# Designing a minibinder against an actinomycete antitoxin

The target is an antitoxin from Actinomycetes, possibly just one domain of it. Its binding site combines a helical face, an exposed strand and the start of the following helix.

Target sequence: MKTVPLTEAKDKLSALVDEADTTHEIIQITRHGRVAAVIMSADDLESLNETLHALRTRASPRSSSRPTPTTRPATPSAARRFASAMA

Starting design, a 65-residue minibinder: MAKLVLRRIERRVDGVKVYRFYISDGDGGSVVKAIALVVLDSDPEIEELLRAAERWAEDVVEELS

A model of the two together, with the target as the first chain:
């Protein structure tokens, strides 16, 4: 994993993107010491999204206490938004 | 016929924007190159970063064409 300040990332974006694509490295772009953006391979992002989707549809008994169904259907909506952003 | 197509897909969830740049072999063809840019903070300088990413994608299409 590589961390680059925003000003440098703007100057060297082509190199950073090529690096992420070829090495599958995640490049964090920081501003004022905080992560403001991330560059990653689209394949890696898609794989992460597919994994999250699979875990949600095949929730195991081991994690049954993690969902707190105090209000009906709010929780599925949050996971669905994340999955849609990754699609 | 190897016609490269650039697609930019923007998705927004709770203040997070995900930009996916796909370069594929024709409409519905195999993806040749793809990169994702995840934006966590909305800032004018991020707009410059997005323009640089679009230029990168356009340069790749031109190079591979």
């Amino acid at each position: 994993m590589k961390t680059v300040p925003l000003t440098e990332a703007k100057d060297k974006l082509s190199a950073l993107v090529d690096e992420a694509d070829t090495t599958h490295e995640i490049i964090q772009i920081t501003r004022h010491g905080r992560v403001a953006a991330v560059i990653m391979s689209a394949d890696d992002l898609e794989s992460l999204n597919e994994t999250l989707h699979a875990l949600r549809t095949r929730a195991s008994p081991r994690s049954s206490s993690r969902p707190t169904p105090t209000t009906r259907p709010a929780t599925p909506s949050a996971a669905r938004r994340f999955a849609s952003a990754m699609a | 016929m190897a016609k490269l197509v650039l697609r930019r897909i923007e998705r927004r969830v709770d203040g997070v924007k995900v930009y996916r740049f796909y370069i594929s072999d024709g409409d519905g063809g195999s993806v040749v190159k793809a990169i994702a840019l995840v934006v966590l903070d909305s800032d004018p300088e991020i707009e410059e970063l997005l323009r640089a990413a679009e230029r990168w994608a356009e340069d790749v299409v031109e190079e591979l064409s």

At the outset, the binder's third strand pairs with the target's strand from Ala36 to Met40, while its helix lies along the target's Leu6, Lys10, Leu13 and Val17. All structures and binding outcomes here come from computation, not measurement. Each variant is built on the current lead, the best design so far, and compared with it. Mutations always refer to the binder.

## Ala34Ser + Val38Ile

What do two modest changes in the third strand accomplish?

Prediction: The pair is predicted to improve binding and becomes the current lead. Ile38 keeps its backbone hydrogen bonding to the target's Val38 and now reaches the target's Met40 and Leu45. Ser34, like the alanine, only grazes the surface. Added hydrophobic contact is a plausible cause, though neither mutation is tested alone.

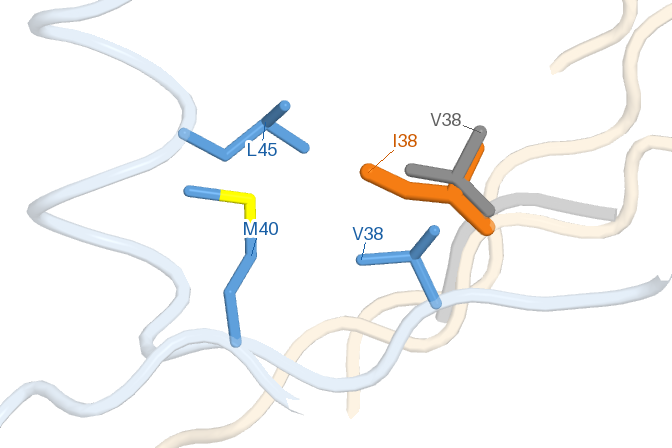
Val38Ile beside the target's Val38, Met40 and Leu45, with the old side chain gray, the new one orange and target residues blue. In every panel, a dashed line is a polar contact in that particular model; the description keeps to bonds found in a majority of the models.

## Ala53Arg

How does a long, charged side chain fare at this helix position?

Prediction: The calculation disfavors it. Arginine makes no more of the target's Leu13 than alanine does. Other contacts shift, with the binder's Tyr22 leaving the target's Ala42 and its Ile35 leaving the target's Met40. The charge may suit this nonpolar neighborhood poorly.

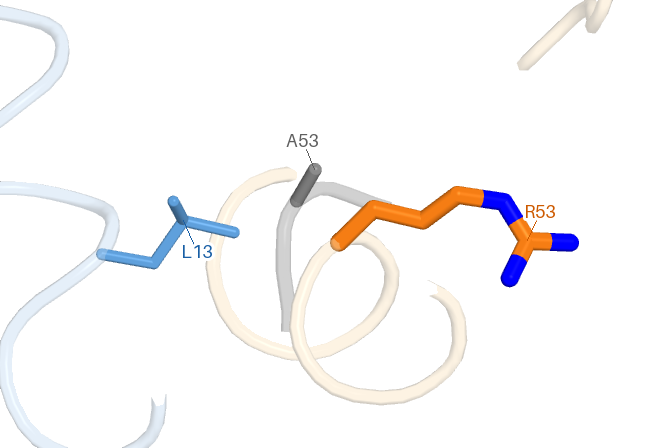
Ala53Arg near the target's Leu13.

## Ile35Glu + Leu40Phe

What follows from an acid in the third strand and a ring just beyond it?

Prediction: Predicted affinity is far lower, and the binder cannot be placed reliably. In the lead, Ile35 rests against the target's Val17, Ala20, Asp21, Ile39 and Met40, and Leu40 against its Val35 and Ala36. Burying an acid beside Asp21 could be costly, but the phenylalanine may also contribute.

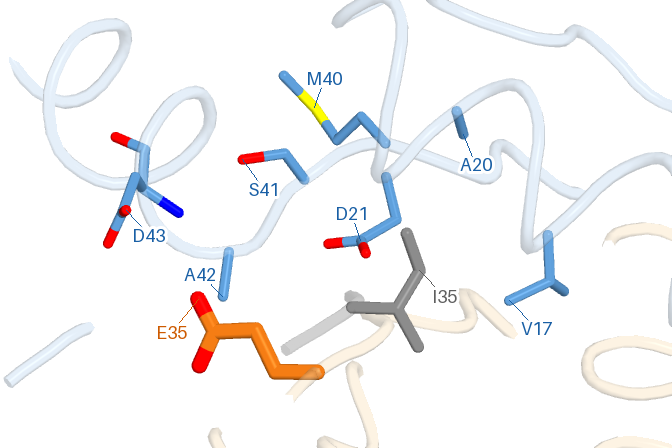
Ile35Glu, laid onto the lead's pose, among the target's Val17, Ala20, Asp21 and Met40.

## Arg20His + Ser34Arg

What if the second strand loses an arginine and the third gains one?

Prediction: This variant is expected to be a weaker binder. Position 20 remains marginal. Arg34 forms salt bridges with the target's Asp43 and Glu46, yet the binder's Ile35 slips off the target's Ile39 and Met40. The bulk may disturb the strand's seating.

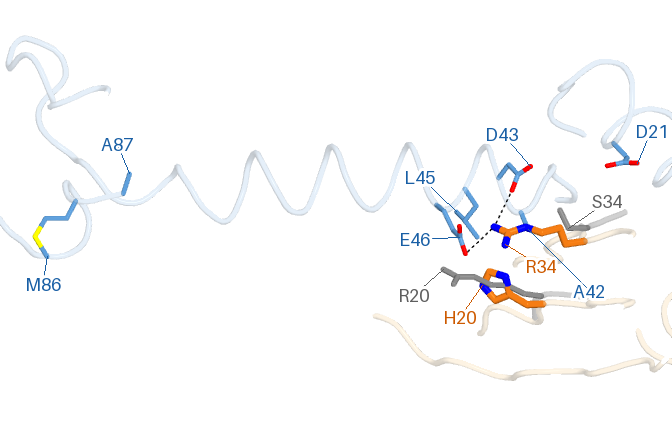
Arg20His + Ser34Arg near the target's Asp43, Leu45 and Glu46.

## Arg20Glu

What does reversing the charge at position 20 do?

Prediction: The predicted effect is positive, giving a new lead. Arg20 only skims the target, whereas Glu20 meets its Ala42, although close to its similarly charged Glu46. The binder's Arg11 now pairs with that glutamate, and its Ser34 hydrogen-bonds to the backbone of Ala42. The benefit may therefore be indirect.

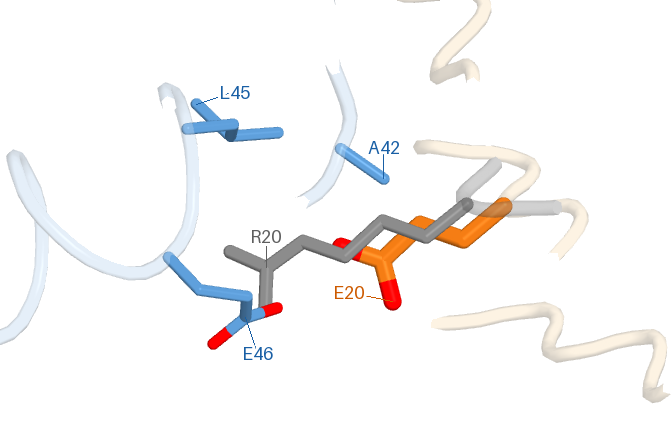
Arg20Glu by the target's Ala42, Leu45 and Glu46, with the old binder laid onto the new pose.

## Lys33Arg + Leu40Val + Asp43Ser

How do changes at both ends of the third strand add up?

Prediction: Predicted affinity is about the same, and the lead stays. Arg33 keeps the salt bridge to the target's Asp21 and adds its Asp18, while Ser43 gives up the bridge to its Arg31. Val40 preserves leucine's contacts. Gain and loss may cancel.

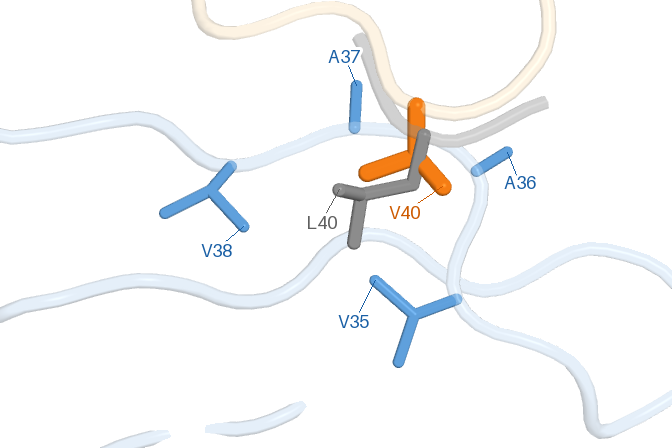
Leu40Val against the target's strand from Val35 to Val38.

## Ala36Asn + Ile38Lys

What happens when the middle of the third strand turns polar?

Prediction: The calculation strongly disfavors this and finds no dependable complex. In the lead, both positions hydrogen-bond to the target's backbone, with their side chains against its Ala42, Met40 and Leu45. Polar groups would probably shed water here with little compensation.

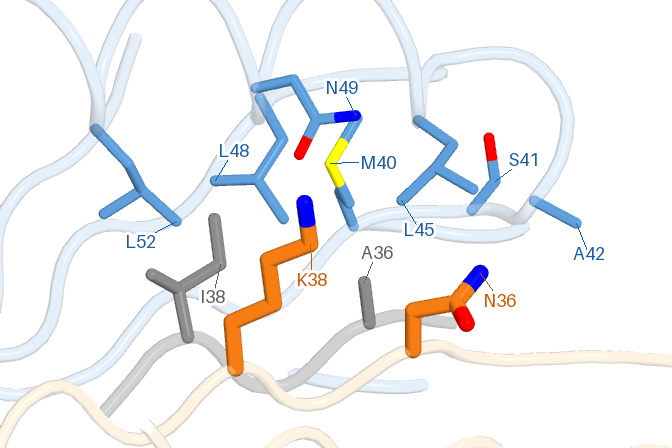
Ala36Asn + Ile38Lys near the target's Met40, Ala42 and Leu45.

## Glu45Asn + Ile46Arg

What is the effect of altering the start of the helix?

Prediction: The calculation shows no clear preference, so the lead remains. Asn45 still touches the target's Leu6 and hydrogen-bonds to its Lys10. Arg46 abandons isoleucine's contacts with the target's Leu6 and Ala36, and the binder's Leu40 detaches from the target's strand. The contacts do not explain why these losses cost so little.

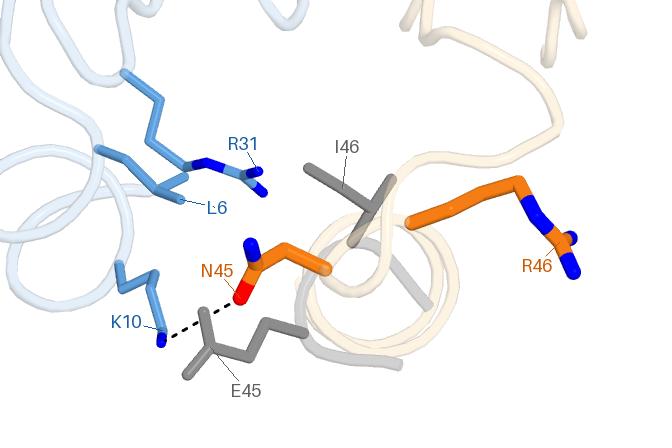
Glu45Asn + Ile46Arg near the target's Leu6, Lys10 and Arg31, with the old binder laid onto the new pose.

## Ile35Ala

What comes of trimming position 35 to a methyl group?

Prediction: Binding is expected to be essentially unchanged, and Ile35 stays. Alanine only brushes the target patch around Val17 that isoleucine fills. Bulk here seems dispensable, perhaps because backbone pairing holds the strand in place.

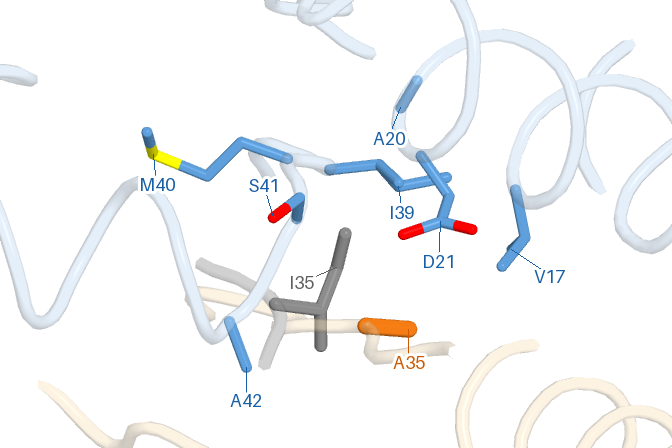
Ile35Ala facing the target's Val17, Ala20, Asp21, Ile39 and Met40.

## Val13Met + Asp41Glu + Ala52Met

How does the design respond to longer side chains in strand, loop and helix?

Prediction: Predicted affinity is higher, and all three are carried forward. Met13 settles against the target's Leu45 and Asn49. Glu41 retains its backbone pairing and adds a salt bridge to the target's Arg34. Met52 covers the target's Lys10 as well as Leu13. Each extends its reach, so credit cannot be divided.

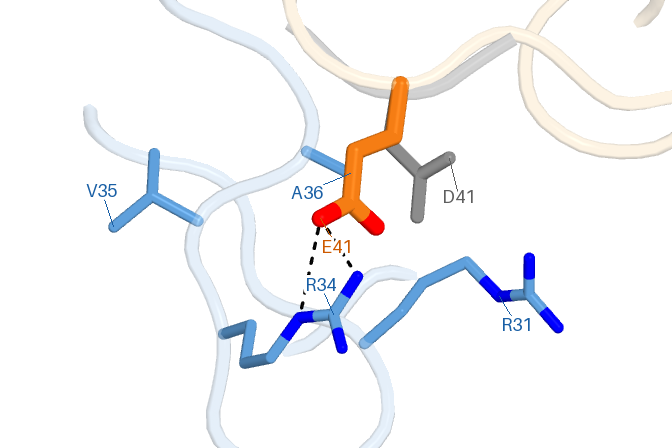
Asp41Glu beside the target's Arg31, Arg34, Val35 and Ala36.

## Ser24Val + Leu50Ala

What about a valine in the second strand and an alanine in the helix?

Prediction: The calculation favors the pair, which joins the lead. Neither position holds a lasting contact with the target, before or after, and contacts elsewhere are both gained and lost. Valine suits strands and alanine suits helices, so an effect on the binder's own fold is possible.

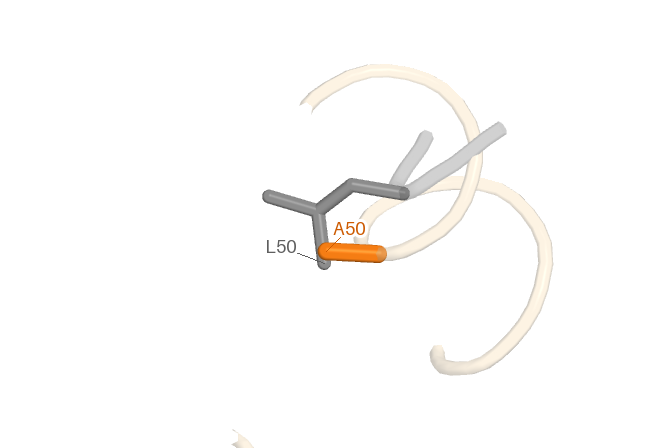
Leu50Ala, with no target residue near enough to draw.

## Ala53Ile + Glu58Arg

What does the helix make of a branched side chain and a charge reversal?

Prediction: A stronger binder is expected, and it becomes the lead. Ile53 nestles against the target's Leu13 and Ile39, while position 58 stays out of contact. Given the earlier arginine result, position 53 appears to prefer nonpolar bulk, although Arg58 may share the credit.

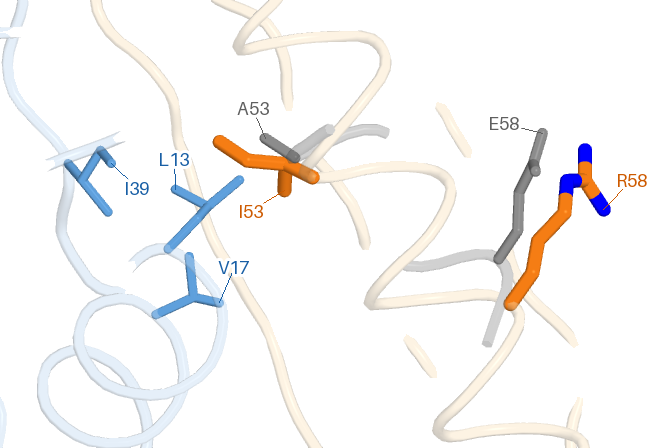
Ala53Ile + Glu58Arg with the target's Leu13, Val17 and Ile39.

## Ile35Leu + Glu41Trp

Where do an isomer swap and a large aromatic take the design?

Prediction: They are predicted to impair binding. Leu35 keeps the target's Val17 and Ile39 but loses its Ala20 and Asp21. Trp41 leans on the target's Arg31 and forfeits the salt bridge to its Arg34. Since alanine is tolerated at 35, the lost bridge is a reasonable suspect, though leucine's shape could matter.

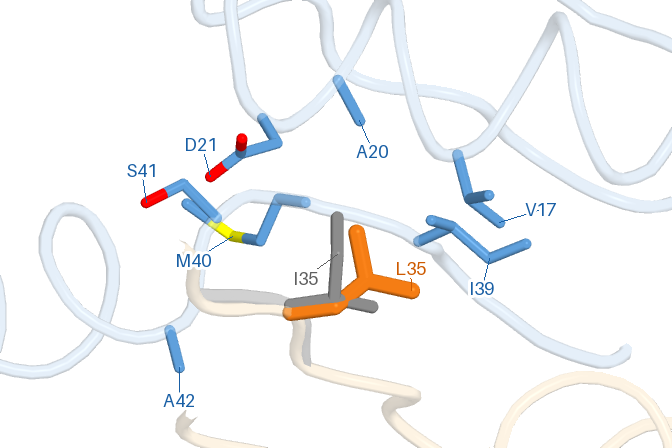
Ile35Leu among the target's Val17, Ala20, Asp21 and Ile39.

## Ser34Val + Ile46Glu

What if a polar position turns nonpolar and a nonpolar one turns acidic?

Prediction: The predicted effect is strongly negative, leaving the binding mode uncertain. The lead's Ser34 now hydrogen-bonds to the target's Ser41 and the backbone of its Ala42 and Asp43, which valine's side chain cannot do. Glu46 puts charge where isoleucine meets the target's Leu6, Ala36 and Ala37. The earlier tolerance of arginine at 46 hints at position 34, without isolating it.

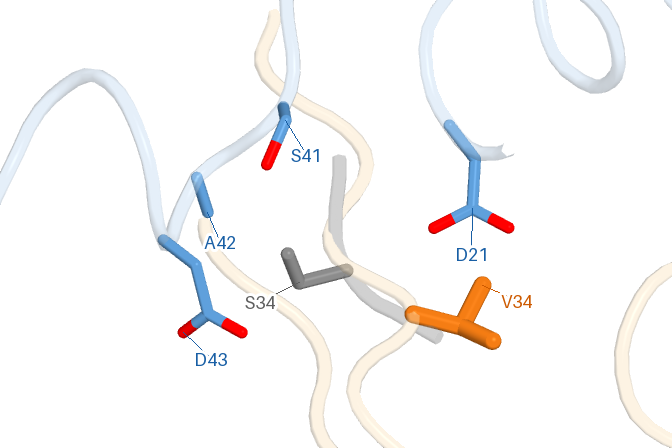
Ser34Val, laid onto the lead's pose, near the target's Asp21, Ser41, Ala42 and Asp43.

## Asp14Asn + Leu37Phe

How do an amide in a loop and a ring in the third strand compare with the lead?

Prediction: Predicted affinity holds level, and neither is kept. Position 14 trades the target's Pro76 and Ser77 for its Met86. Phe37 adds the target's Ala37 to the existing contact with Ile39, without evident benefit.

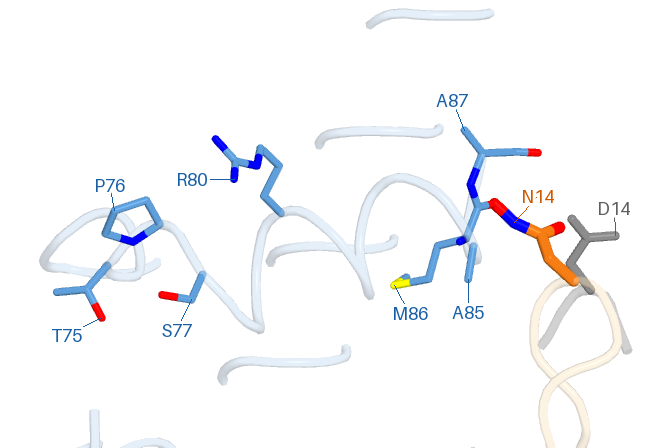
Asp14Asn near the target's Pro76, Ser77 and Met86.

## Asp14Gly

What happens if this loop side chain is removed altogether?

Prediction: The predicted effect is neutral, and Asp14 stays. Glycine loses the contacts with the target's Pro76 and Ser77, suggesting that they contribute little.

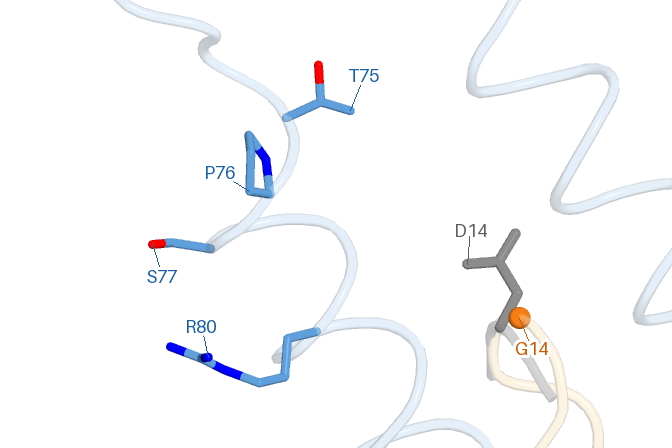
Asp14Gly beside the target's Thr75, Pro76, Ser77 and Arg80.

## Lys33Leu + Ala36Pro + Met52Lys

What results from moving a lysine from strand to helix and introducing proline?

Prediction: A much weaker binder is expected, with no trustworthy docking arrangement. Leu33 cannot form the salt bridge to the target's Asp21. Pro36 lacks the backbone NH available for pairing with the target's Met40, and Lys52 brings like charge toward its Lys10. Any of these could contribute.

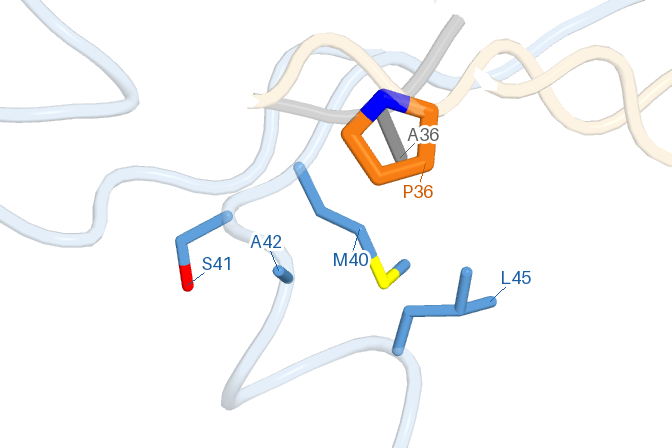
Ala36Pro near the target's Met40, Ser41, Ala42 and Leu45.

## What the target wants

The best design is the lead that took up Ala53Ile + Glu58Arg. The calculation favors it by a wide margin over the start and models its interface with confidence.

Final sequence: MAKLVLRRIERRMDGVKVYEFYIVDGDGGSVVKSIALIVLESDPEIEELARMIERWARDVVEELS

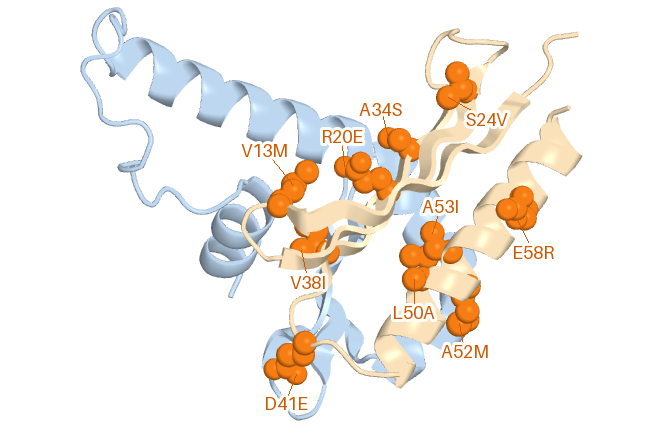
The final complex, with the target pale blue, the binder pale orange and side chains that differ from the start as orange spheres.

The predictions favor a binder strand that pairs with the target's backbone from Ala36 to Met40. On that binder strand, they favor a small hydrogen-bonding residue at 34, alanine at 36 and nonpolar side chains at 35 and 38, though 35 need not be large. The binder's Leu49, Met52, Ile53 and Trp56 cover the target's helical face, and its Met13 reaches the target's Leu45.

Around this core, the favored design matches the binder's Lys33 with the target's Asp21, and its Glu41, Asp43, Glu45 and Glu48 with the target's Arg34, Arg31 and Lys10. Glutamate is preferred to arginine at binder position 20, while position 14 is permissive.

The predictions argue against arginine at binder position 53. More tentatively, since these mutations come in combinations, they discourage larger residues at 34, charge at 35 or 38, asparagine or proline at 36, and tryptophan at 41.